A lone tyrosine stood out among the leucines, isoleucines and charged residues of a long helical site on the flagellar protein FlgN from a Tissierellia bacterium, the target of a 66-residue minibinder. All structures and binding outcomes described here were computed, and none was measured.

Target sequence: MTYEKIDRLIEITREKNRLLKSMLTFTERQKEEIVKDAYDNLGISLSEKDKIIEEIDKLDRAFLKIFTDIKAKHSIENIDQLDAEQYPNLKELKQAVEEVSSTLLAISLLDKENTKAMKEKLEKAKMEISRLKSGRKAYKGYNYKYSESMLIDEKK

Starting binder: MKDFKTSKDETEDEREERLEKLADRLEEFITQNHKYQSRLIRARLWFYEAFGEDPEELEEIMKKDD

Predicted structure:
């Protein structure tokens, strides 16, 4: 029955949003870890986010299966082509999808901010490494090491 | 007394090695975060197809990583 299939799509979408809100929490935790230079915990947060993605993949497959069944039954290409007067629960499905979209955007913006912050920390670390190699070799006389080209060799 | 060794008497060579390890870990985390973000984009695209919404703005944000 198409009405019950739409209800099932709503349930799947709401469960996906609960998982995404948990993902947002881990993403906020990662921001704090970056600010505090607490990188030992950063891998744990990434592992938890990967577990959430695996569950979302299962939900997306279930969504696609039900959506495909509805498309075939009604000879439509997208669910907006269904009569909203006949299937009033389509409004709730659209609202649930909009909530998922909002949560995904929040995660994506914060992930972008976190990536930028990590890249800035990485750049600062590389600059300090370069200063230490240059200053140490020229200044303190630990002198059997290479010149500044050592950084190039390490990258090969 | 040598009490400032609570932060450790790190030599410049030891500091350099620590920073190199930190840089390696940061590069790994940045790579893992990009990989995770790519998976997340795929999880959203099915909803856009179902409702004819435009994913372009979100995809640009998620794919703009340098």
């Amino acid at each position: 029955m198409t009405y019950e299939k739409i209800d099932r799509l709503i349930e799947i979408t709401r469960e996906k949003n609960r998982l995404l809100k948990s993902m947002l929490t881990f993403t906020e935790r990662q921001k704090e870890e970056i600010v505090k230079d607490a990188y030992d915990n950063l891998g744990i947060s990434l592992s938890e986010k990967d577990k959430i993605i695996e569950e979302i993949d299962k939900l997306d497959r279930a969504f696609l299966k039900i959506f495909t069944d509805i498309k075939a039954k009604h000879s439509i290409e997208n669910i907006d082509q269904l009569d909203a007067e006949q299937y009033p629960n389509l409004k709730e499905l659209k609202q649930a999808v909009e909530e998922v979209s909002s949560t995904l955007l929040a995660i994506s913006l914060l992930d972008k901010e976190n990536t930028k912050a990590m890249k800035e920390k990485l750049e600062k670390a590389k600059m300090e490494i370069s200063r230490l190699k240059s200053g140490r070799k020229a200044y303190k006389g630990y002198n059997y090491k290479y010149s500044e080209s050592m950084l190039i060799d390490e990258k090969k | 007394m040598k009490d400032f060794k609570t932060s450790k008497d790190e030599t410049e060579d030891e500091r350099e090695e620590r920073l190199e390890k930190l840089a390696d870990r940061l590069e790994e985390f940045i790579t893992q975060n990009h990989k995770y973000q790519s998976r997340l984009i795929r999880a959203r695209l099915w909803f856009y197809e179902a409702f004819g919404e435009d994913p372009e703005e979100l995809e640009e944000i998620m794919k703009k990583d340098d």

That tyrosine, target Y39, met binder L22, R25, L26 and F29. These lay on the binder's long first helix, which carried every mutation below unless another location is given. The starting binder served as the current lead, and each design was built on and compared with the lead of the moment.

The first design, E20->Q/M62->N, changed a glutamate that touched target I129 and paired with K133, and a second-helix methionine against target S108. Predicted affinity held steady. Q20 kept I129 without the salt bridge and N62 moved to target K112, suggesting that neither lost contact was essential.

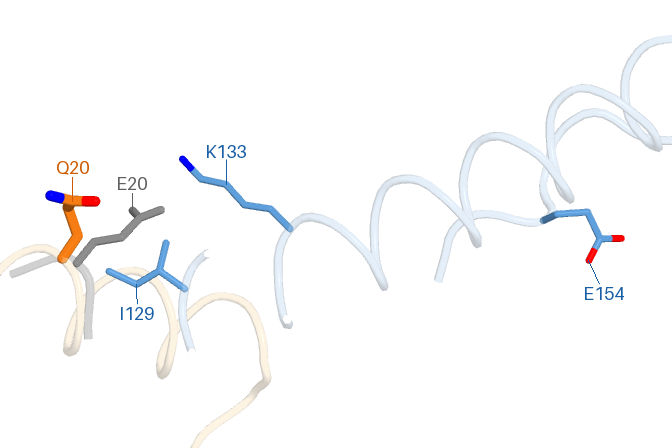
E20->Q near target I129 and K133, with the old side chain gray, the new one orange and target residues blue. These views use one predicted model apiece and draw its polar contacts as dashes; only those that persist from model to model count as bonds in the text.

In R15->M/E16->F/L40->P/F47->H, the first two residues had formed salt bridges with target E128 and K133, while L40 had touched target I53 and L104, and F47 target V97 and V100. Predicted affinity decreased sharply. Both bridges vanished and P40 made no stable contact. Proline lacks the amide hydrogen a helix needs, making it a likely contributor.

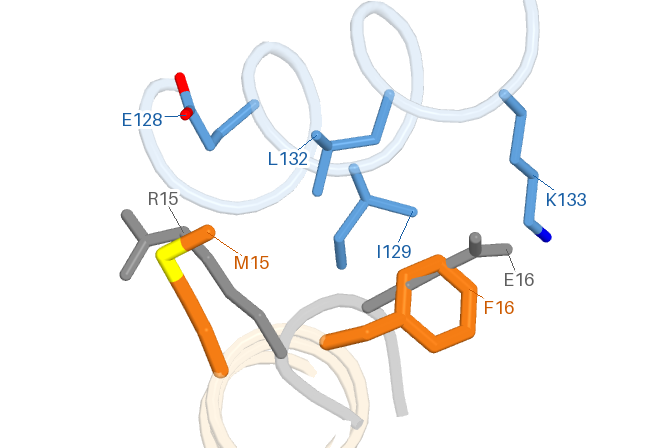
E16->F and R15->M beside target E128, I129, L132 and K133.

E16->T/F47->Y revisited the bridge to target K133 and the ring against V97 and V100. Predicted affinity was essentially unchanged. T16 still touched K133, and Y47 added target K16 to the valines. The E16 charge therefore seemed dispensable.

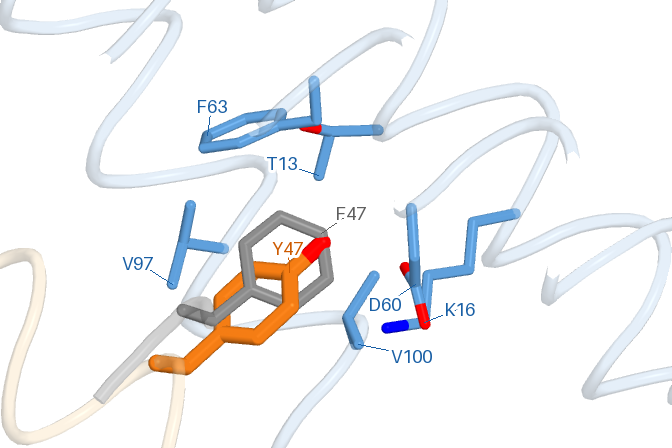
F47->Y among target K16, V97 and V100.

L19->I/I30->V/R44->M/F47->Y combined that tyrosine with changes to L19, against target E128 and I129; I30, against target M118 and K119; and R44, hydrogen-bonded to target S101. Predicted affinity decreased. The mutated positions kept most neighbors, although M44 lost the hydrogen bond. The smaller V30 may have filled its space less well, but no mutation was isolated.

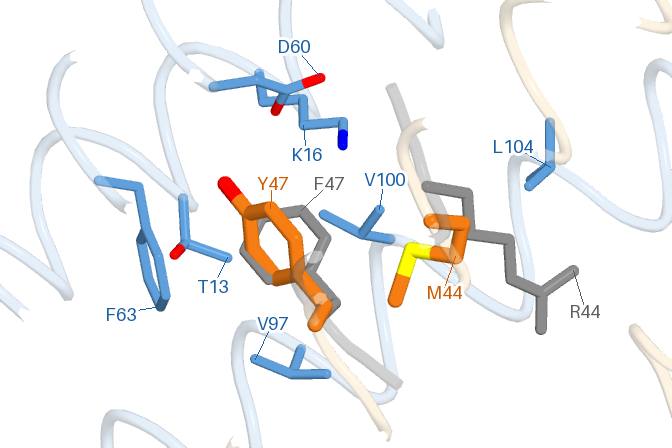
F47->Y and R44->M near target K16, F63, V97, V100 and L104.

R15->I/E16->M/R25->H/K64->V replaced the salt-bridge partners of target E128, K133 and D40, plus a free second-helix lysine. The result was a decrease in predicted affinity. I15 and M16 still lay against target L132, but H25 found no lasting partner. Giving up three bridges for little new packing probably cost too much.

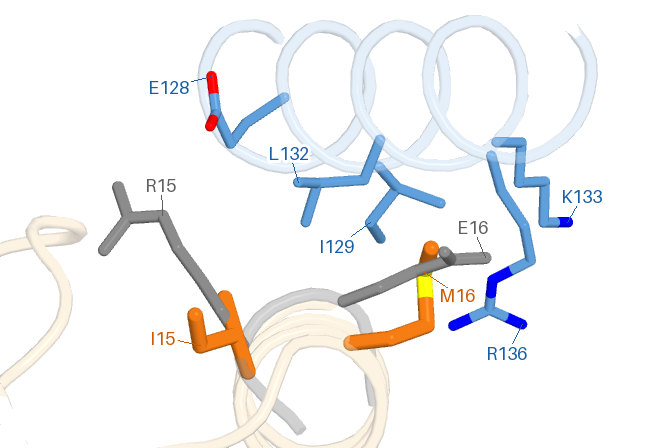
E16->M and R15->I facing target E128, I129, L132 and K133.

Next came E20->L/F29->I/Q32->Y/A43->R. E20 had paired with target K133, F29 had covered target Y39, L42, G43 and L46, Q32 had touched L46, and the A43 backbone had bonded to target K16. Predicted affinity stayed level. I29 lost Y39 but reached target M118, Y32 hydrogen-bonded to target D50, and R43 paired with target D57, so gains may have balanced losses.

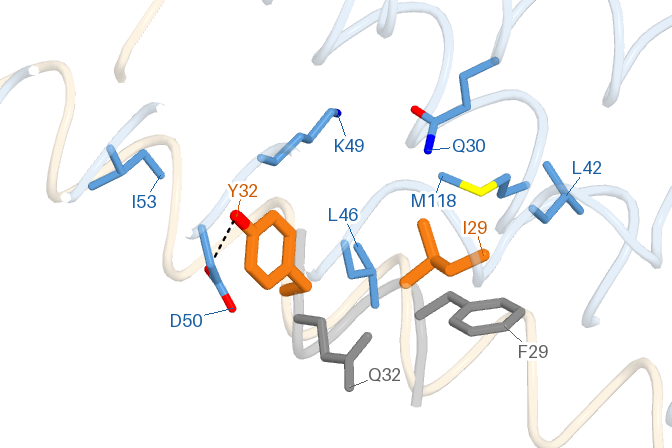
F29->I and Q32->Y near target L42, L46, D50 and M118.

F47->Y/Y48->F swapped two rings, one against target V97 and V100, the other grazing S101. There was no real change in predicted affinity. F48 lost contact, while Y47 added target T13, K16 and F63, apparently to little benefit.

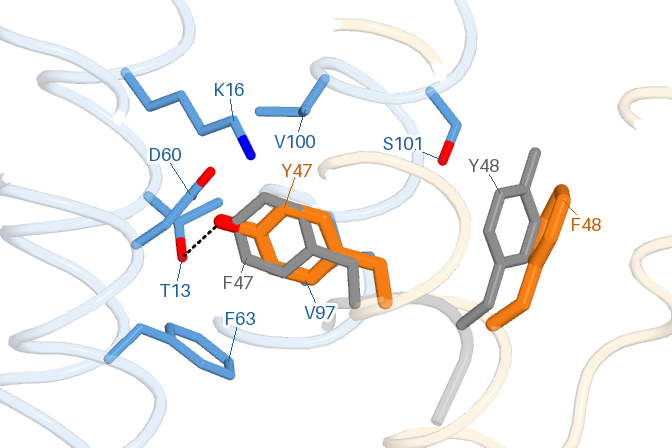
F47->Y and Y48->F with target K16, F63, V97 and S101.

E12->G/R15->M/I30->M/D65->E altered residues against target L132, E128 and M118/K119, respectively, and an unengaged second-helix aspartate. Predicted affinity decreased steeply. M15 lost the E128 bridge, G12 only brushed the target, and M30 kept its neighbors. The missing bridge and glycine's tendency to loosen helices may both have mattered, though the contacts hardly explain so large a drop.

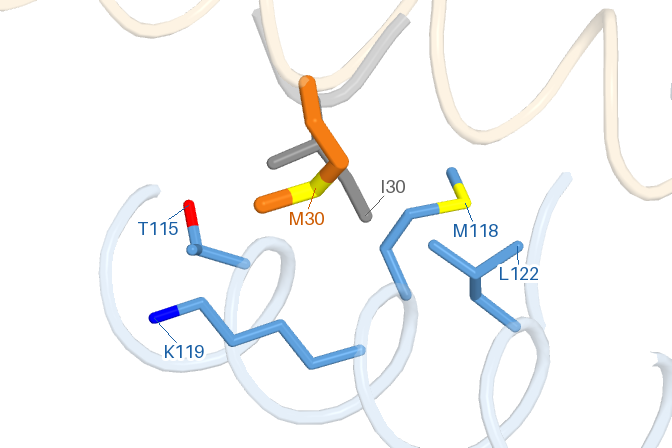
I30->M beside target T115, M118, K119 and L122.

E12->P/A43->G/F47->N/A50->L changed the contacts with target L132, K16 and the two valines, along with an alanine against target F63 and F67. Predicted affinity remained about the same. N47 retained V97, and L50 kept both phenylalanines and a backbone hydrogen bond to target I79. Binder position 47 seemingly did not need a ring.

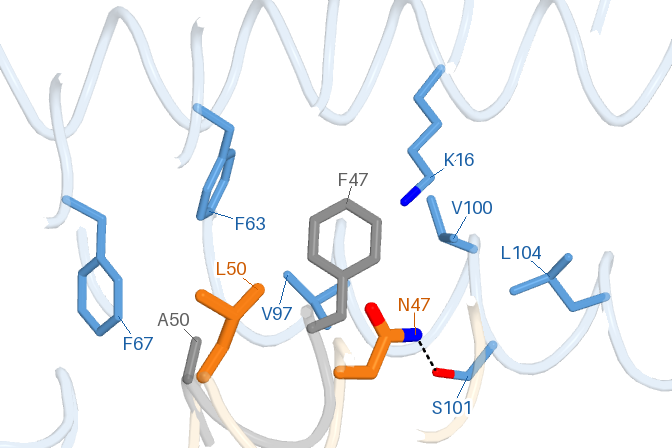
A50->L and F47->N near target F63, F67, V97 and V100.

In E20->Y/E27->W/Q32->V/A50->F, the glutamates had paired with target K133 and K126, Q32 had touched target L46, and A50 the two phenylalanines. A large decrease in predicted affinity followed. The binder could not be placed reliably, so its contacts offered no explanation, although three new aromatic side chains might have crowded the interface.

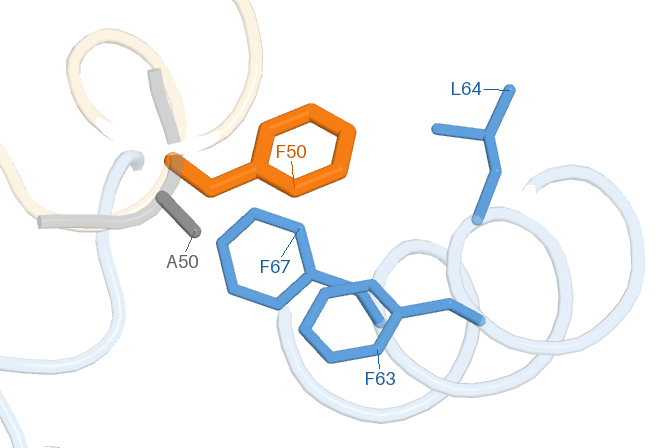
A50->F with target F63, L64 and F67.

A23->T/E27->D/I30->V/L40->M involved an alanine skimming target L122, the bridge to K126, and the packing against M118/K119 and I53/L104. Predicted affinity decreased, and the binder shifted. T23 gained packing, but the shorter D27 lost its bridge and M40 kept only L104. Reduced reach at binder positions 27 and 30 was one plausible cause.

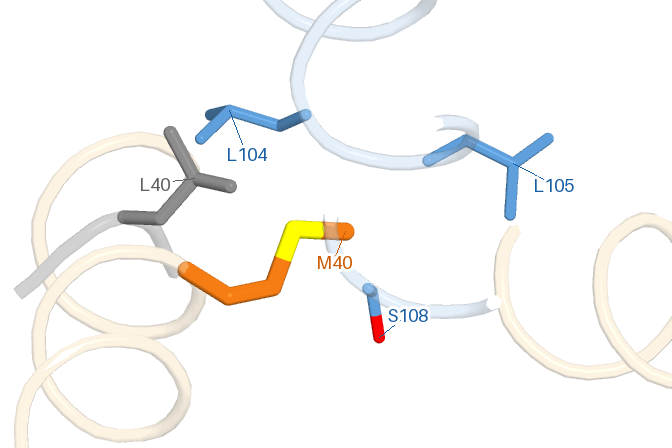
L40->M near target L104, L105 and S108, with the old binder overlaid on the new pose.

L19->M/F47->L exchanged the hydrophobic residues against target E128/I129 and V97/V100. This left predicted affinity about where it was. M19 kept both neighbors and L47 kept V97, suggesting that both positions tolerated different shapes.

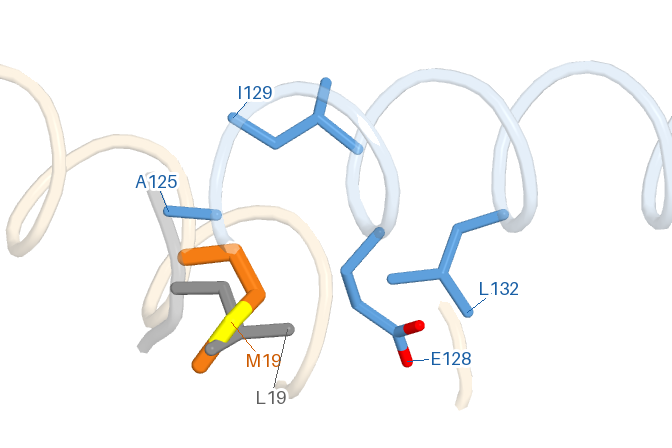
L19->M beside target A125, E128, I129 and L132.

L19->F/R44->V/I61->Y/D66->Y changed the same leucine, the hydrogen bond to target S101, a second-helix contact with target L109, and the terminal residue, whose backbone bonded to target K119. Predicted affinity hardly moved. F19 added target A125, V44 kept target L104, and neither tyrosine engaged. The binder's tail probably contributed little.

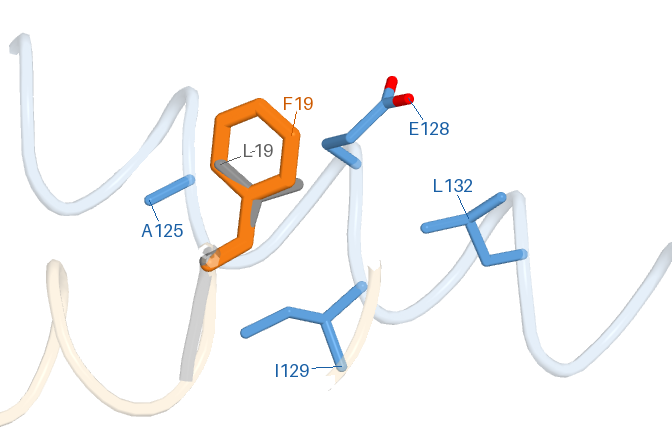
L19->F among target A125, E128, I129 and L132.

In E20->F/A23->G/F51->H/M62->E, binder F51 had nestled among target I79, L93, K94 and V97, while the others had met target K133, L122 (lightly) and S108. Predicted affinity decreased greatly, and no dependable binding arrangement emerged. A polar histidine in that largely hydrophobic pocket was a reasonable suspect, as was glycine in mid-helix.

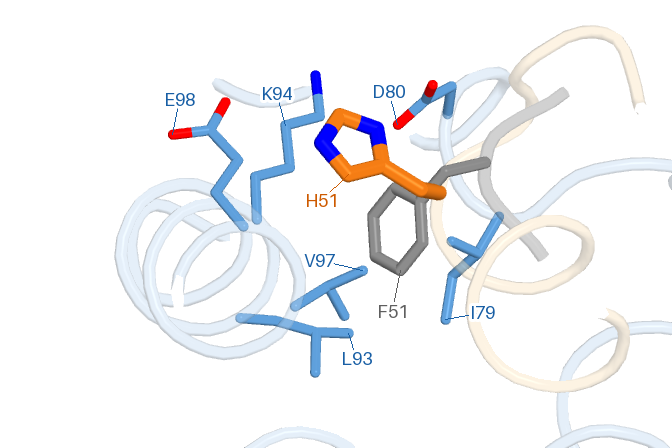
F51->H with target I79, L93, K94 and V97.

F47->Y/I61->M altered the ring on target V97 and V100 and the second-helix contact with L109. Predicted affinity was much the same. Y47 traded V100 for target K16 and F63, and M61 moved to target L105, apparently even exchanges.

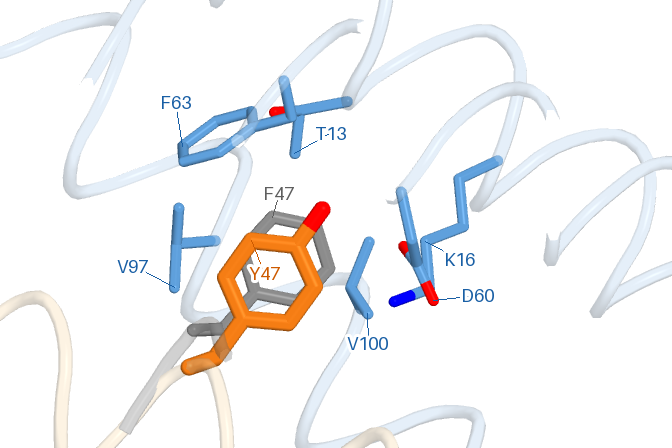
F47->Y near target K16, F63, V97 and V100.

R25->W/F47->N replaced the arginine that bonded to target D40 and the Y39 backbone, together with the ring on the valines. Predicted affinity increased, and this design became the current lead, carrying both mutations forward. W25 lay against target Y39 and L42, while N47 kept V97 and hydrogen-bonded to target K16.

Because N47 had already appeared in a neutral design, tryptophan was the likelier source of the gain, though it was never tried alone. Its broad ring could bury hydrophobic surface that the smaller histidine had not held, which can be worth more than a salt bridge exposed to water.

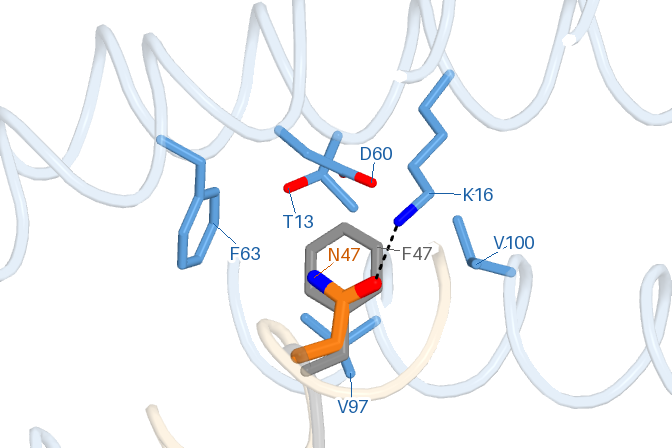
F47->N among target K16, F63, V97 and V100.

L40->H/R44->L/A50->L/K64->E was built on that lead, where L40 touched target M23, I53, L104 and I107, R44 touched target S101 and L104, and A50 faced target F63 and F67. K64, on the second helix, only grazed the target. Predicted affinity increased, so all four mutations joined the current lead.

H40 sat against target L104, I107 and S108 and hydrogen-bonded to D111. L44 kept the arginine's neighbors, L50 added packing against target I79, and E64 made no lasting contact. Histidine plausibly suited a spot where hydrophobic and acidic surfaces met, and the leucines suited nonpolar neighbors. The credit could not be divided, however, and L50 had earlier appeared without a gain.

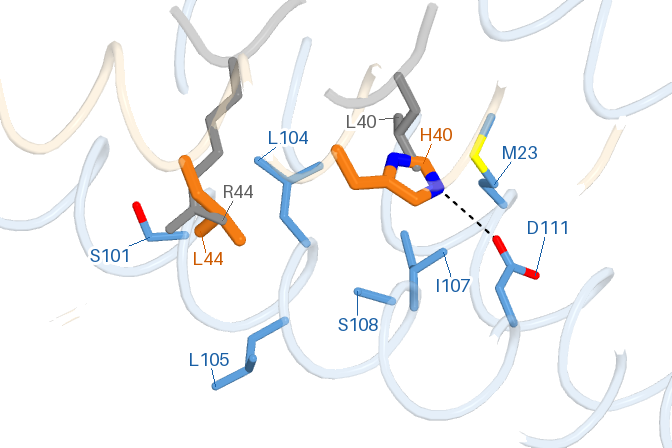
L40->H and R44->L beside target S101, L104, I107, S108 and D111.

K5->N/W46->F changed a free lysine in the binder's opening loop and a tryptophan against target F63. Predicted affinity showed no clear change, and neither mutation was kept. N5 brushed target D37, while F46 touched both F63 and F67, so a smaller ring appeared sufficient.

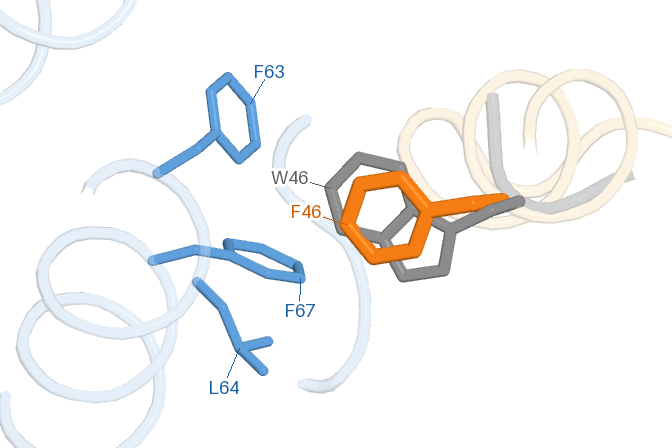
W46->F near target F63, L64 and F67.

The best design overall was therefore R25->W/L40->H/R44->L/F47->N/A50->L/K64->E, with higher predicted affinity than the start and a confidently modelled interface. In this complex, binder N47 hydrogen-bonded to target S101 instead of K16.

Final binder: MKDFKTSKDETEDEREERLEKLADWLEEFITQNHKYQSRHIRALLWNYELFGEDPEELEEIMKEDD

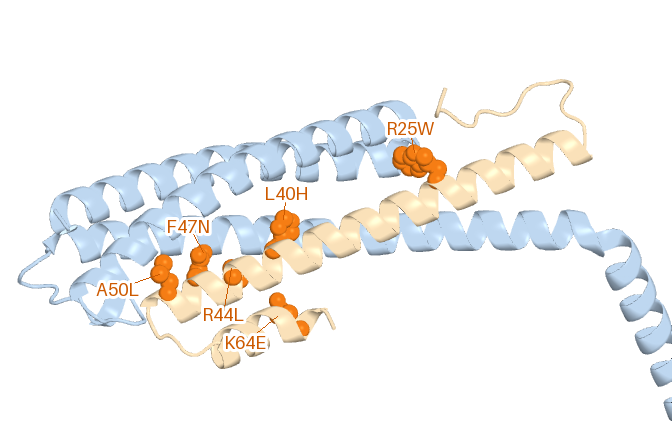
The whole final complex, with the target pale blue, the binder pale orange and side chains that differ from the start as orange spheres.

Taken together, the predictions favored one long, unbroken helix with hydrophobic anchors in two regions. In one, binder W25, L26, F29 and I30 covered target Y39, L42, L46, M118 and L122, with a large aromatic at position 25. In the other, binder W46, L50 and F51 met target F63, F67, I79, L93 and V97. Between them, the favored combination put a hydrogen-bonding histidine at 40 beside target D111 and a leucine at 44 against target L104. Binder positions 19 and 47 accepted varied side chains.

The predictions also favored keeping binder R15 and E27 paired with target E128 and K126, and keeping isoleucine at 30. Every design that changed one of these lost predicted affinity, although always alongside other mutations. With the same caution, they argued against proline at 40, a polar residue at 51, and adding several bulky rings along the first helix at once.